Mutating an antibody Fv against an acyl carrier protein

The target is an acyl carrier protein from a Gemmatimonadales bacterium.

Target sequence: MGDESRISSRVRQLLAQVLDVPPDSIGPGFSADSTGGWTSLNHLMLVSQLESEFEVVFSNQEIGELTSFTAIIEALGRRLDAGT

Starting Fv, with heavy (HC) and light (LC) chains each numbered sequentially: VH: EVQLQESGPSLVKPSQTLSLTCSVTGDSITSDDWSWIRKFPGNKLEYMGYIDFFGETYYHPSLKSRISITRDTSKNQHYLQLSSVTTEDTATYYCANGPGDYWGEGTLVTVSA VL: DIVLTQSPATLSVTPGDSVSLSCRASQSVKSFLHWYQQKSHESPRLLIKYASTLESGIPSRFSGSGSGTDFTLSINSVETEDFGMYFCQQVYELPKTFGGGTKLEIK

Predicted starting complex, target first:
Amino acid sequence: MGDESRISSRVRQLLAQVLDVPPDSIGPGFSADSTGGWTSLNHLMLVSQLESEFEVVFSNQEIGELTSFTAIIEALGRRLDAGT
Amino acid sequence: EVQLQESGPSLVKPSQTLSLTCSVTGDSITSDDWSWIRKFPGNKLEYMGYIDFFGETYYHPSLKSRISITRDTSKNQHYLQLSSVTTEDTATYYCANGPGDYWGEGTLVTVSA
Amino acid sequence: DIVLTQSPATLSVTPGDSVSLSCRASQSVKSFLHWYQQKSHESPRLLIKYASTLESGIPSRFSGSGSGTDFTLSINSVETEDFGMYFCQQVYELPKTFGGGTKLEIK
């Protein structure tokens, strides 16, 4: 099983860097709907950086669903628990 | 209205474990991150760490070998444990939410033989 | 850790004076800096978040400015309830750190 403190803090850092927002603004309700900087271009950049950071490949369906901090953590948790 | 209240012993002996509870009312603790901060004599503030809404923790590196932050979502409480205390751990301890807009009243903990 | 240096350590003023408090960071924190007030025997109270955003319920005589390494809290026409300690906090990277504080006291 993965180290959960490594997943949450690493995702928060990537979100903050890609979206140029303060890390402490990234809480449970943080989503594409709650911030104006989550553009289609930044979304694709975020997905690419998540795949690189966690060494995973998301499906096209997953990419469309990675639109909140919670959704990203849950998707990564599934991938890392499955041994990838 | 969100309210936070610290509770626990006000006097702890050196080498013991300091244990504090933060009770949260007015919102679920799964709706935010929760931090512990302490204020030393002389007005120095130190951010100790947090537990986030997923239950993942962060600890200040200087405390990492001695600190534990946990939660009980059914009681809507989170907890601080600080082991092997010395007189240098004497401080007022606060719990706060992640953004820092809600703080508890603080509790003074004195570490004395 | 990012060190925040607040100056002056103490400001003695008469009610009605306008003041500026300085916070300097050891490296850039962009605009990810908060200001807190703490009166005697009270908890810290968030005044300004992200360098310049006034927190809800805080009087408009408080304002914040700066970015990078140099930050200022301004109080236009100090009132008697404003005396106390003021702390800056960077929220750019972990561990979050506080400045050493400025005491605002009556002259």

All structures and effects on binding here are a model's predictions, not measurements.

Provided HC G98->E is present, the binder's predicted hold on the target stays about the same. The glycine, in CDR-H3, has no steady contact with the target. The glutamate puts a negative charge near target D24, an unfavorable pairing that shows no clear net cost here. The starting design is kept.

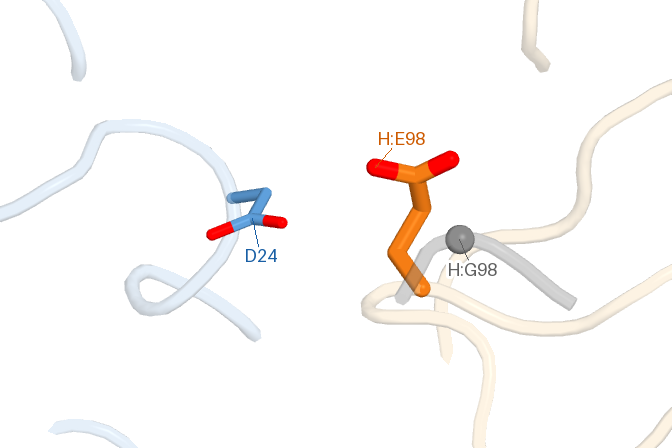
HC G98->E near target D24, with the old side chain in gray, the new one in orange and the target in blue. Each close-up shows one of several predicted models, with close polar atoms joined by dashes; the text follows the consensus of the predictions, so the two can differ.

If we introduce HC S31->G + HC Y59->R + HC P99->K + LC F32->W, the model predicts tighter binding, and this mutant becomes the best design so far. In CDR-L1, LC F32 lies against target V21, P22 and P23, and the larger tryptophan extends that coverage to A16 and D20. The HC changes are peripheral: G31 grazes target P28 as the serine did, while R59 and K99 newly brush target E4 and D24. A broad ring on a largely nonpolar patch is a plausible source of the gain, but the four mutations cannot be separated.

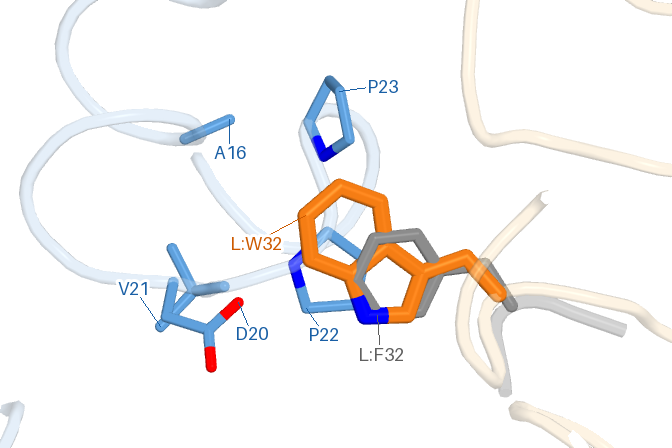
LC F32->W beside target A16, D20, V21, P22 and P23.

Relative to the best design so far, HC F54->V makes the Fv a better predicted binder, and it is carried forward. The phenylalanine, in CDR-H2, rests on target S8, F69, T70 and I73, whereas valine only skims S8. Nearby, HC E56 gains contact with target R6, and HC F53 loses target G27. Lost packing does not explain a gain, though the smaller residue may let the loop settle more comfortably.

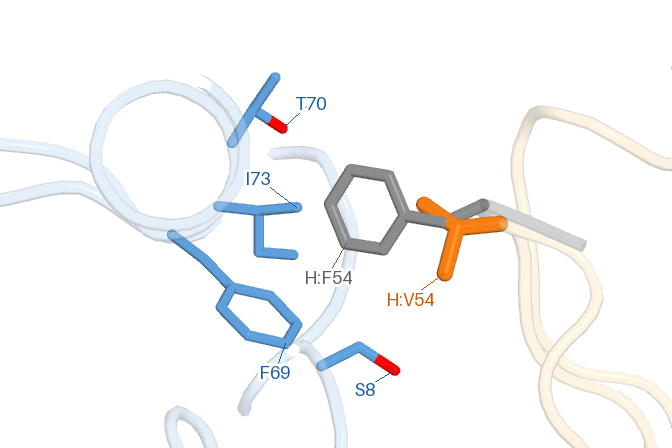
HC F54->V beside target S8, F69, T70 and I73.

Judged against the best design so far, the HC E56->D + LC Y50->S mutant has a looser predicted hold and is set aside. HC E56 contacts target R6 and hydrogen bonds to the backbone of I7 and S8 and to the S8 side chain. The shorter aspartate touches target S5 and keeps only the S8 backbone bond. In CDR-L2, LC Y50 lies on target P22 and D24 and hydrogen bonds to D24, while serine scarcely reaches P22. Either shortening could be responsible.

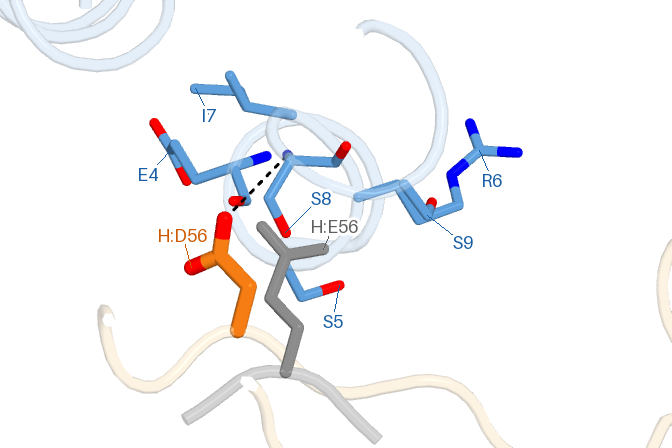
HC E56->D beside target residues E4 through S9.

With HC F53->M, the binder is predicted to grip the target far worse, so phenylalanine stays. Both side chains contact target P28 and F69, but the mutant loses the hydrogen bond from LC H34 to target D24. A flat, rigid ring probably seats against proline and phenylalanine better than a flexible methionine does, and may help position the whole Fv.

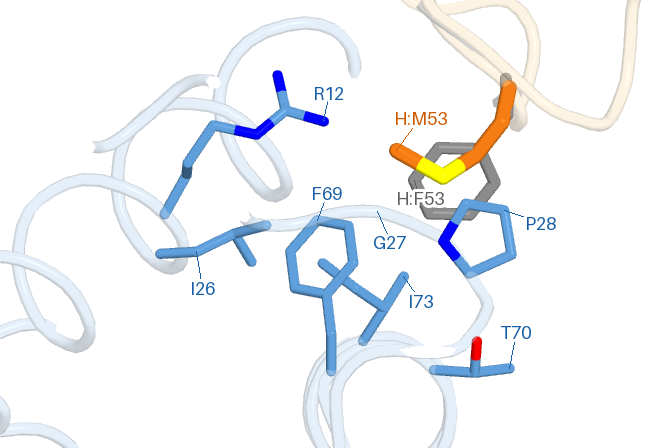
HC F53->M among target residues including P28, F69, T70 and I73.

The binder with HC D52->W + HC E56->V + HC K99->H + LC H34->N is predicted to fall far short of the best design so far and is discarded. Beforehand, HC D52 and HC E56 hydrogen bond to target S8, LC H34 bonds to target D24, and HC K99 lightly touches D24. The mutant cannot be placed reliably on the target, so its contacts are unknown. Trading two hydrogen-bonding acids for hydrophobic residues is likely costly, but no single mutation can be blamed.

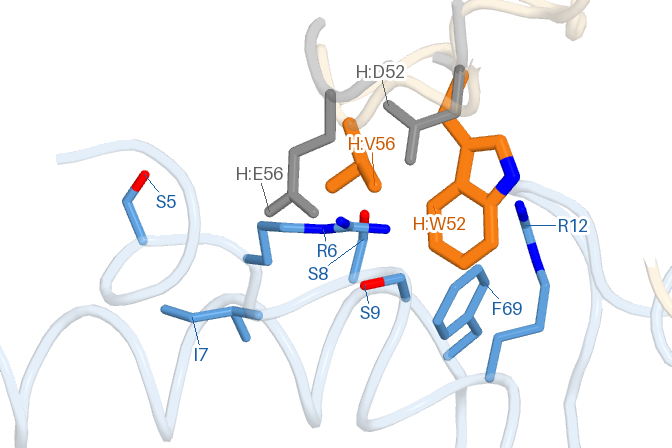
HC D52->W + HC E56->V, overlaid on the earlier design's pose, near target S8, R12 and their neighbors.

Provided HC D33->E is present, the predicted hold loosens greatly, and the mutation is dropped. Either acid at this CDR-H1 position forms a salt bridge with target R12. The mutant even adds hydrogen bonds, from the HC T57 backbone to target R6 and from LC Y50 to the target S25 backbone. The contacts therefore do not account for the loss. Perhaps the extra methylene preserves the bridge only through strain or a shift in the binder's position.

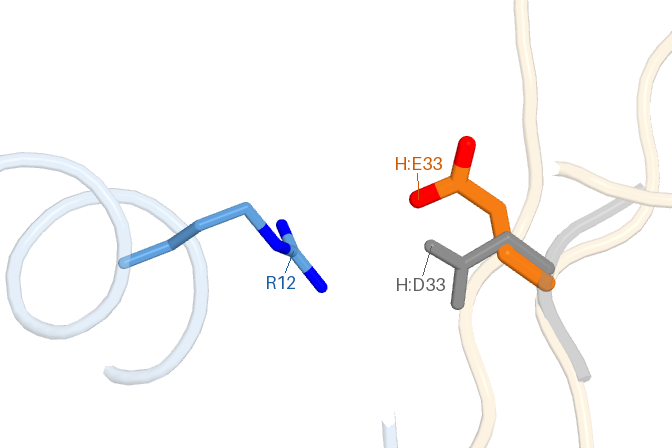
HC D33->E beside target R12.

If we introduce HC D33->E + HC K99->D, we again see much weaker predicted binding, and neither mutation is kept. The original residues bridge to target R12 and brush target D24, respectively, but the mutant has no dependable bound arrangement. An aspartate near D24 could add repulsion. Since HC D33->E is very damaging alone, however, this mutant says little about HC position 99.

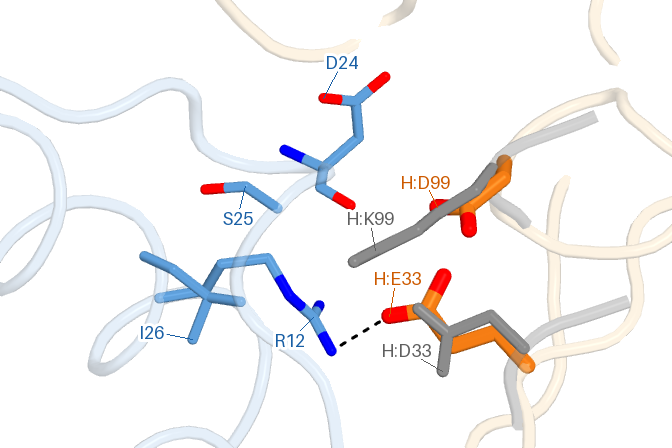
HC D33->E + HC K99->D with target R12, D24, S25 and I26.

Relative to the best design so far, LC W32->K + LC V91->K makes the Fv a far poorer predicted binder, and both are rejected. LC W32 covers target D20 through P23, and LC V91, in CDR-L3, sits against target D24. The model finds no convincing placement for the mutant. Lysines might seem suited to the two target aspartates, but they probably cannot replace close nonpolar packing, and burying their charges would be expensive.

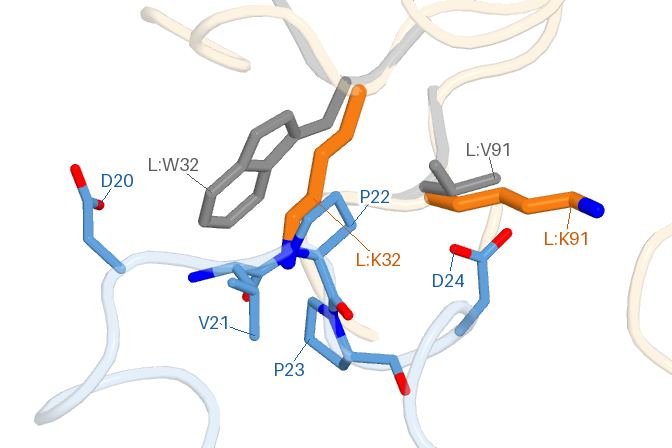
LC W32->K + LC V91->K, overlaid on the earlier design's pose, beside target D20 through D24.

Judged against the best design so far, the HC G98->E mutant has a firmer predicted hold, and it takes the lead. Glycine makes no steady contact, and glutamate only grazes target D24. The gains lie at target R12, which recovers a hydrogen bond from HC Y50 and a salt bridge from HC D52, so the effect seems indirect. The same mutation was neutral in the starting design. The neighboring HC K99, acquired since then, may offset its charge, illustrating how a mutation's value can depend on its background.

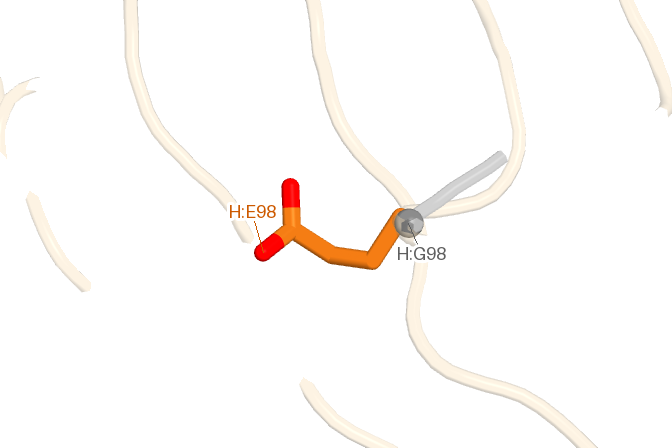
HC G98->E, with no target residue close enough to be drawn.

With LC Y50->F, the binder's predicted grip is far worse, and the mutation is not kept. Phenylalanine still lies on target P22, but it loses both the packing and the hydrogen bond that tyrosine makes with target D24. HC E98 also comes close to the like charge of D24. A bulky ring with no hydroxyl appears to be a poor neighbor for this aspartate.

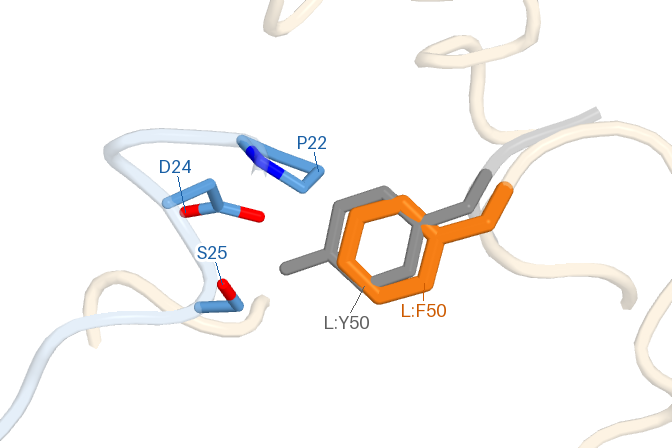
LC Y50->F beside target P22, D24 and S25.

The binder with LC H34->R is predicted to underperform the best design so far by a wide margin, so histidine remains. Arginine converts this CDR-L1 residue's hydrogen bond with target D24 into a salt bridge, but LC Y50 loses its own bond to D24. The long side chain probably crowds a site that the compact histidine fits, outweighing the attraction between the charges.

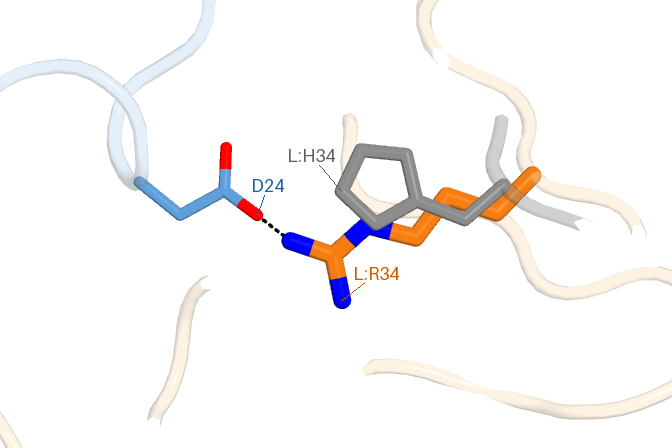
LC H34->R beside target D24.

Provided LC K96->R is present, the predicted hold loosens, and lysine is retained. In CDR-L3, the lysine lies against target D24 and forms a salt bridge with it. Arginine has the same charge but only brushes target P23 and D24, and a new hydrogen bond from HC E56 to target S9 does not compensate. The broad guanidinium group presumably cannot take up the position of the small amino group.

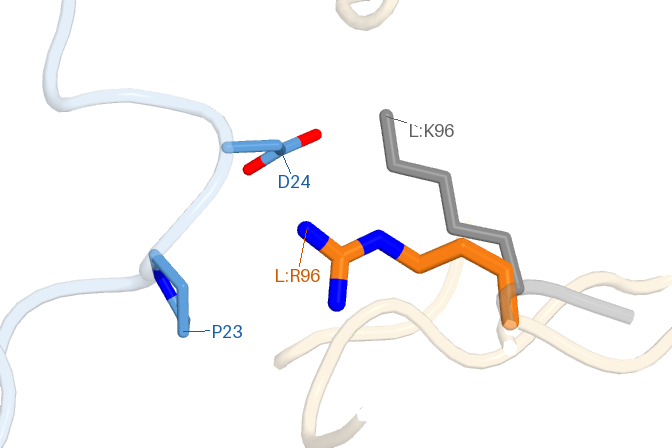
LC K96->R beside target P23 and D24.

If we introduce HC R59->V + LC Y50->T, the model predicts tighter binding, and both mutations are carried forward. HC R59 only grazes target M1, and valine has no steady contact. LC T50 gives up the tyrosine's contacts with target D24 and just reaches P22. Elsewhere, HC F53 gains target T70, HC E56 shifts its packing from target I7 and S8 to S9 and hydrogen bonds there, and HC Y50 loses its bond to target R12.

The gain may reflect this reseating, although neither mutation can be credited alone. The bond from LC Y50 to target D24 is evidently dispensable in this setting. The earlier loss with phenylalanine may thus come from keeping the ring without its hydroxyl, and the loss with serine may owe something to the accompanying HC E56->D.

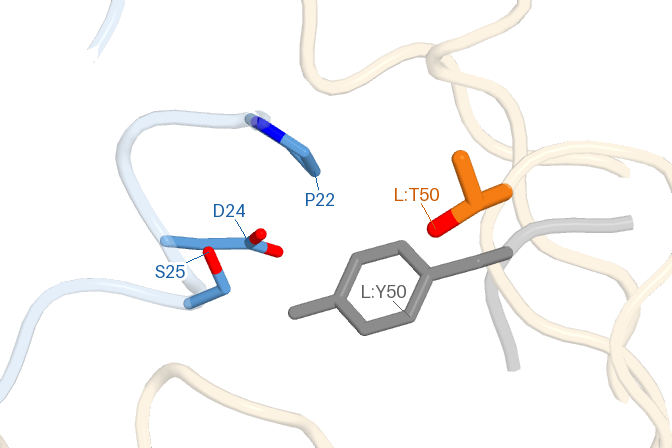
LC Y50->T beside target P22, D24 and S25.

Relative to the best design so far, HC D32->K makes the Fv a poorer predicted binder, and it is dropped. Both residues at this CDR-H1 position make only glancing contact with target P28. However, HC F53 loses target T70, and HC E56 loses its hydrogen bonds to target S9 while regaining packing on S8. The charge reversal seems to act indirectly, by disturbing the seating of CDR-H2.

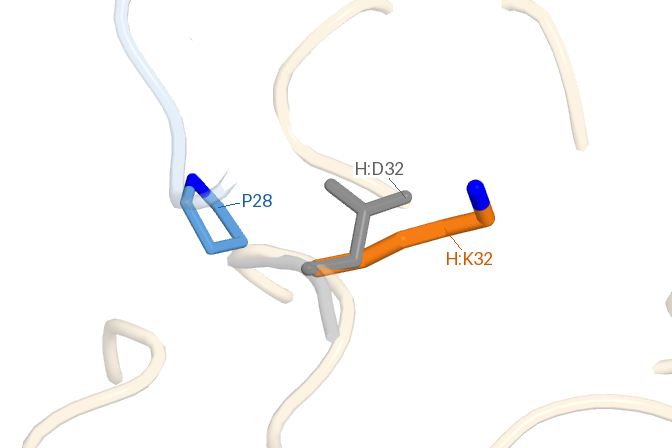
HC D32->K beside target P28.

The best design overall carries HC S31->G + HC F54->V + HC Y59->V + HC G98->E + HC P99->K + LC F32->W + LC Y50->T. It is predicted to bind far better than the starting Fv, with a confidently modelled interface.

Final sequence: VH: EVQLQESGPSLVKPSQTLSLTCSVTGDSITGDDWSWIRKFPGNKLEYMGYIDFVGETYVHPSLKSRISITRDTSKNQHYLQLSSVTTEDTATYYCANEKGDYWGEGTLVTVSA VL: DIVLTQSPATLSVTPGDSVSLSCRASQSVKSWLHWYQQKSHESPRLLIKTASTLESGIPSRFSGSGSGTDFTLSINSVETEDFGMYFCQQVYELPKTFGGGTKLEIK

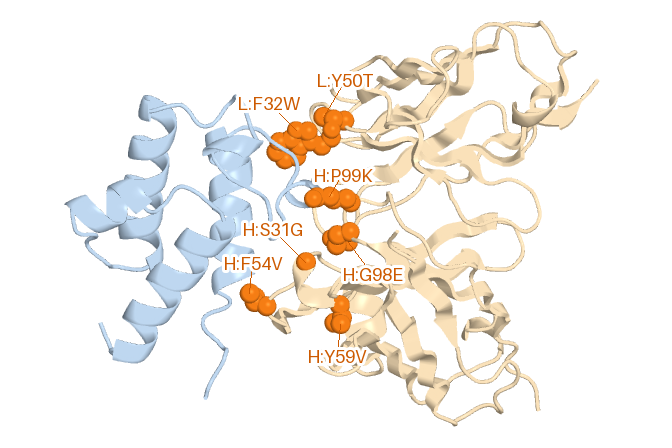
The final complex, with the target in pale blue, the binder in pale orange and the side chains that differ from the start as orange spheres.

On the heavy chain, the predictions favor short acids at HC D33 and HC D52 to pair with target R12, and the longer HC E56 to bridge to target R6 and hydrogen bond to S8 and S9. They favor an aromatic HC F53 against target P28, F69, T70 and I73, with a smaller residue beside it at HC position 54. On the light chain, they favor the broad LC W32 over target A16 and D20 through P23, while LC K30 pairs with D20. Target D24 is best served by a close-fitting group: LC H34 for a hydrogen bond, LC V91 for packing and LC K96 for a salt bridge.

The predictions argue against lengthening HC D33, replacing the HC F53 ring with methionine, reversing the charge of HC D32, placing arginine at LC position 34 or 96, using phenylalanine at LC position 50, or putting lysines at LC positions 32 and 91 together. Around target R12 and D24, a complementary charge appears to help only when the side chain also has a suitable length and shape.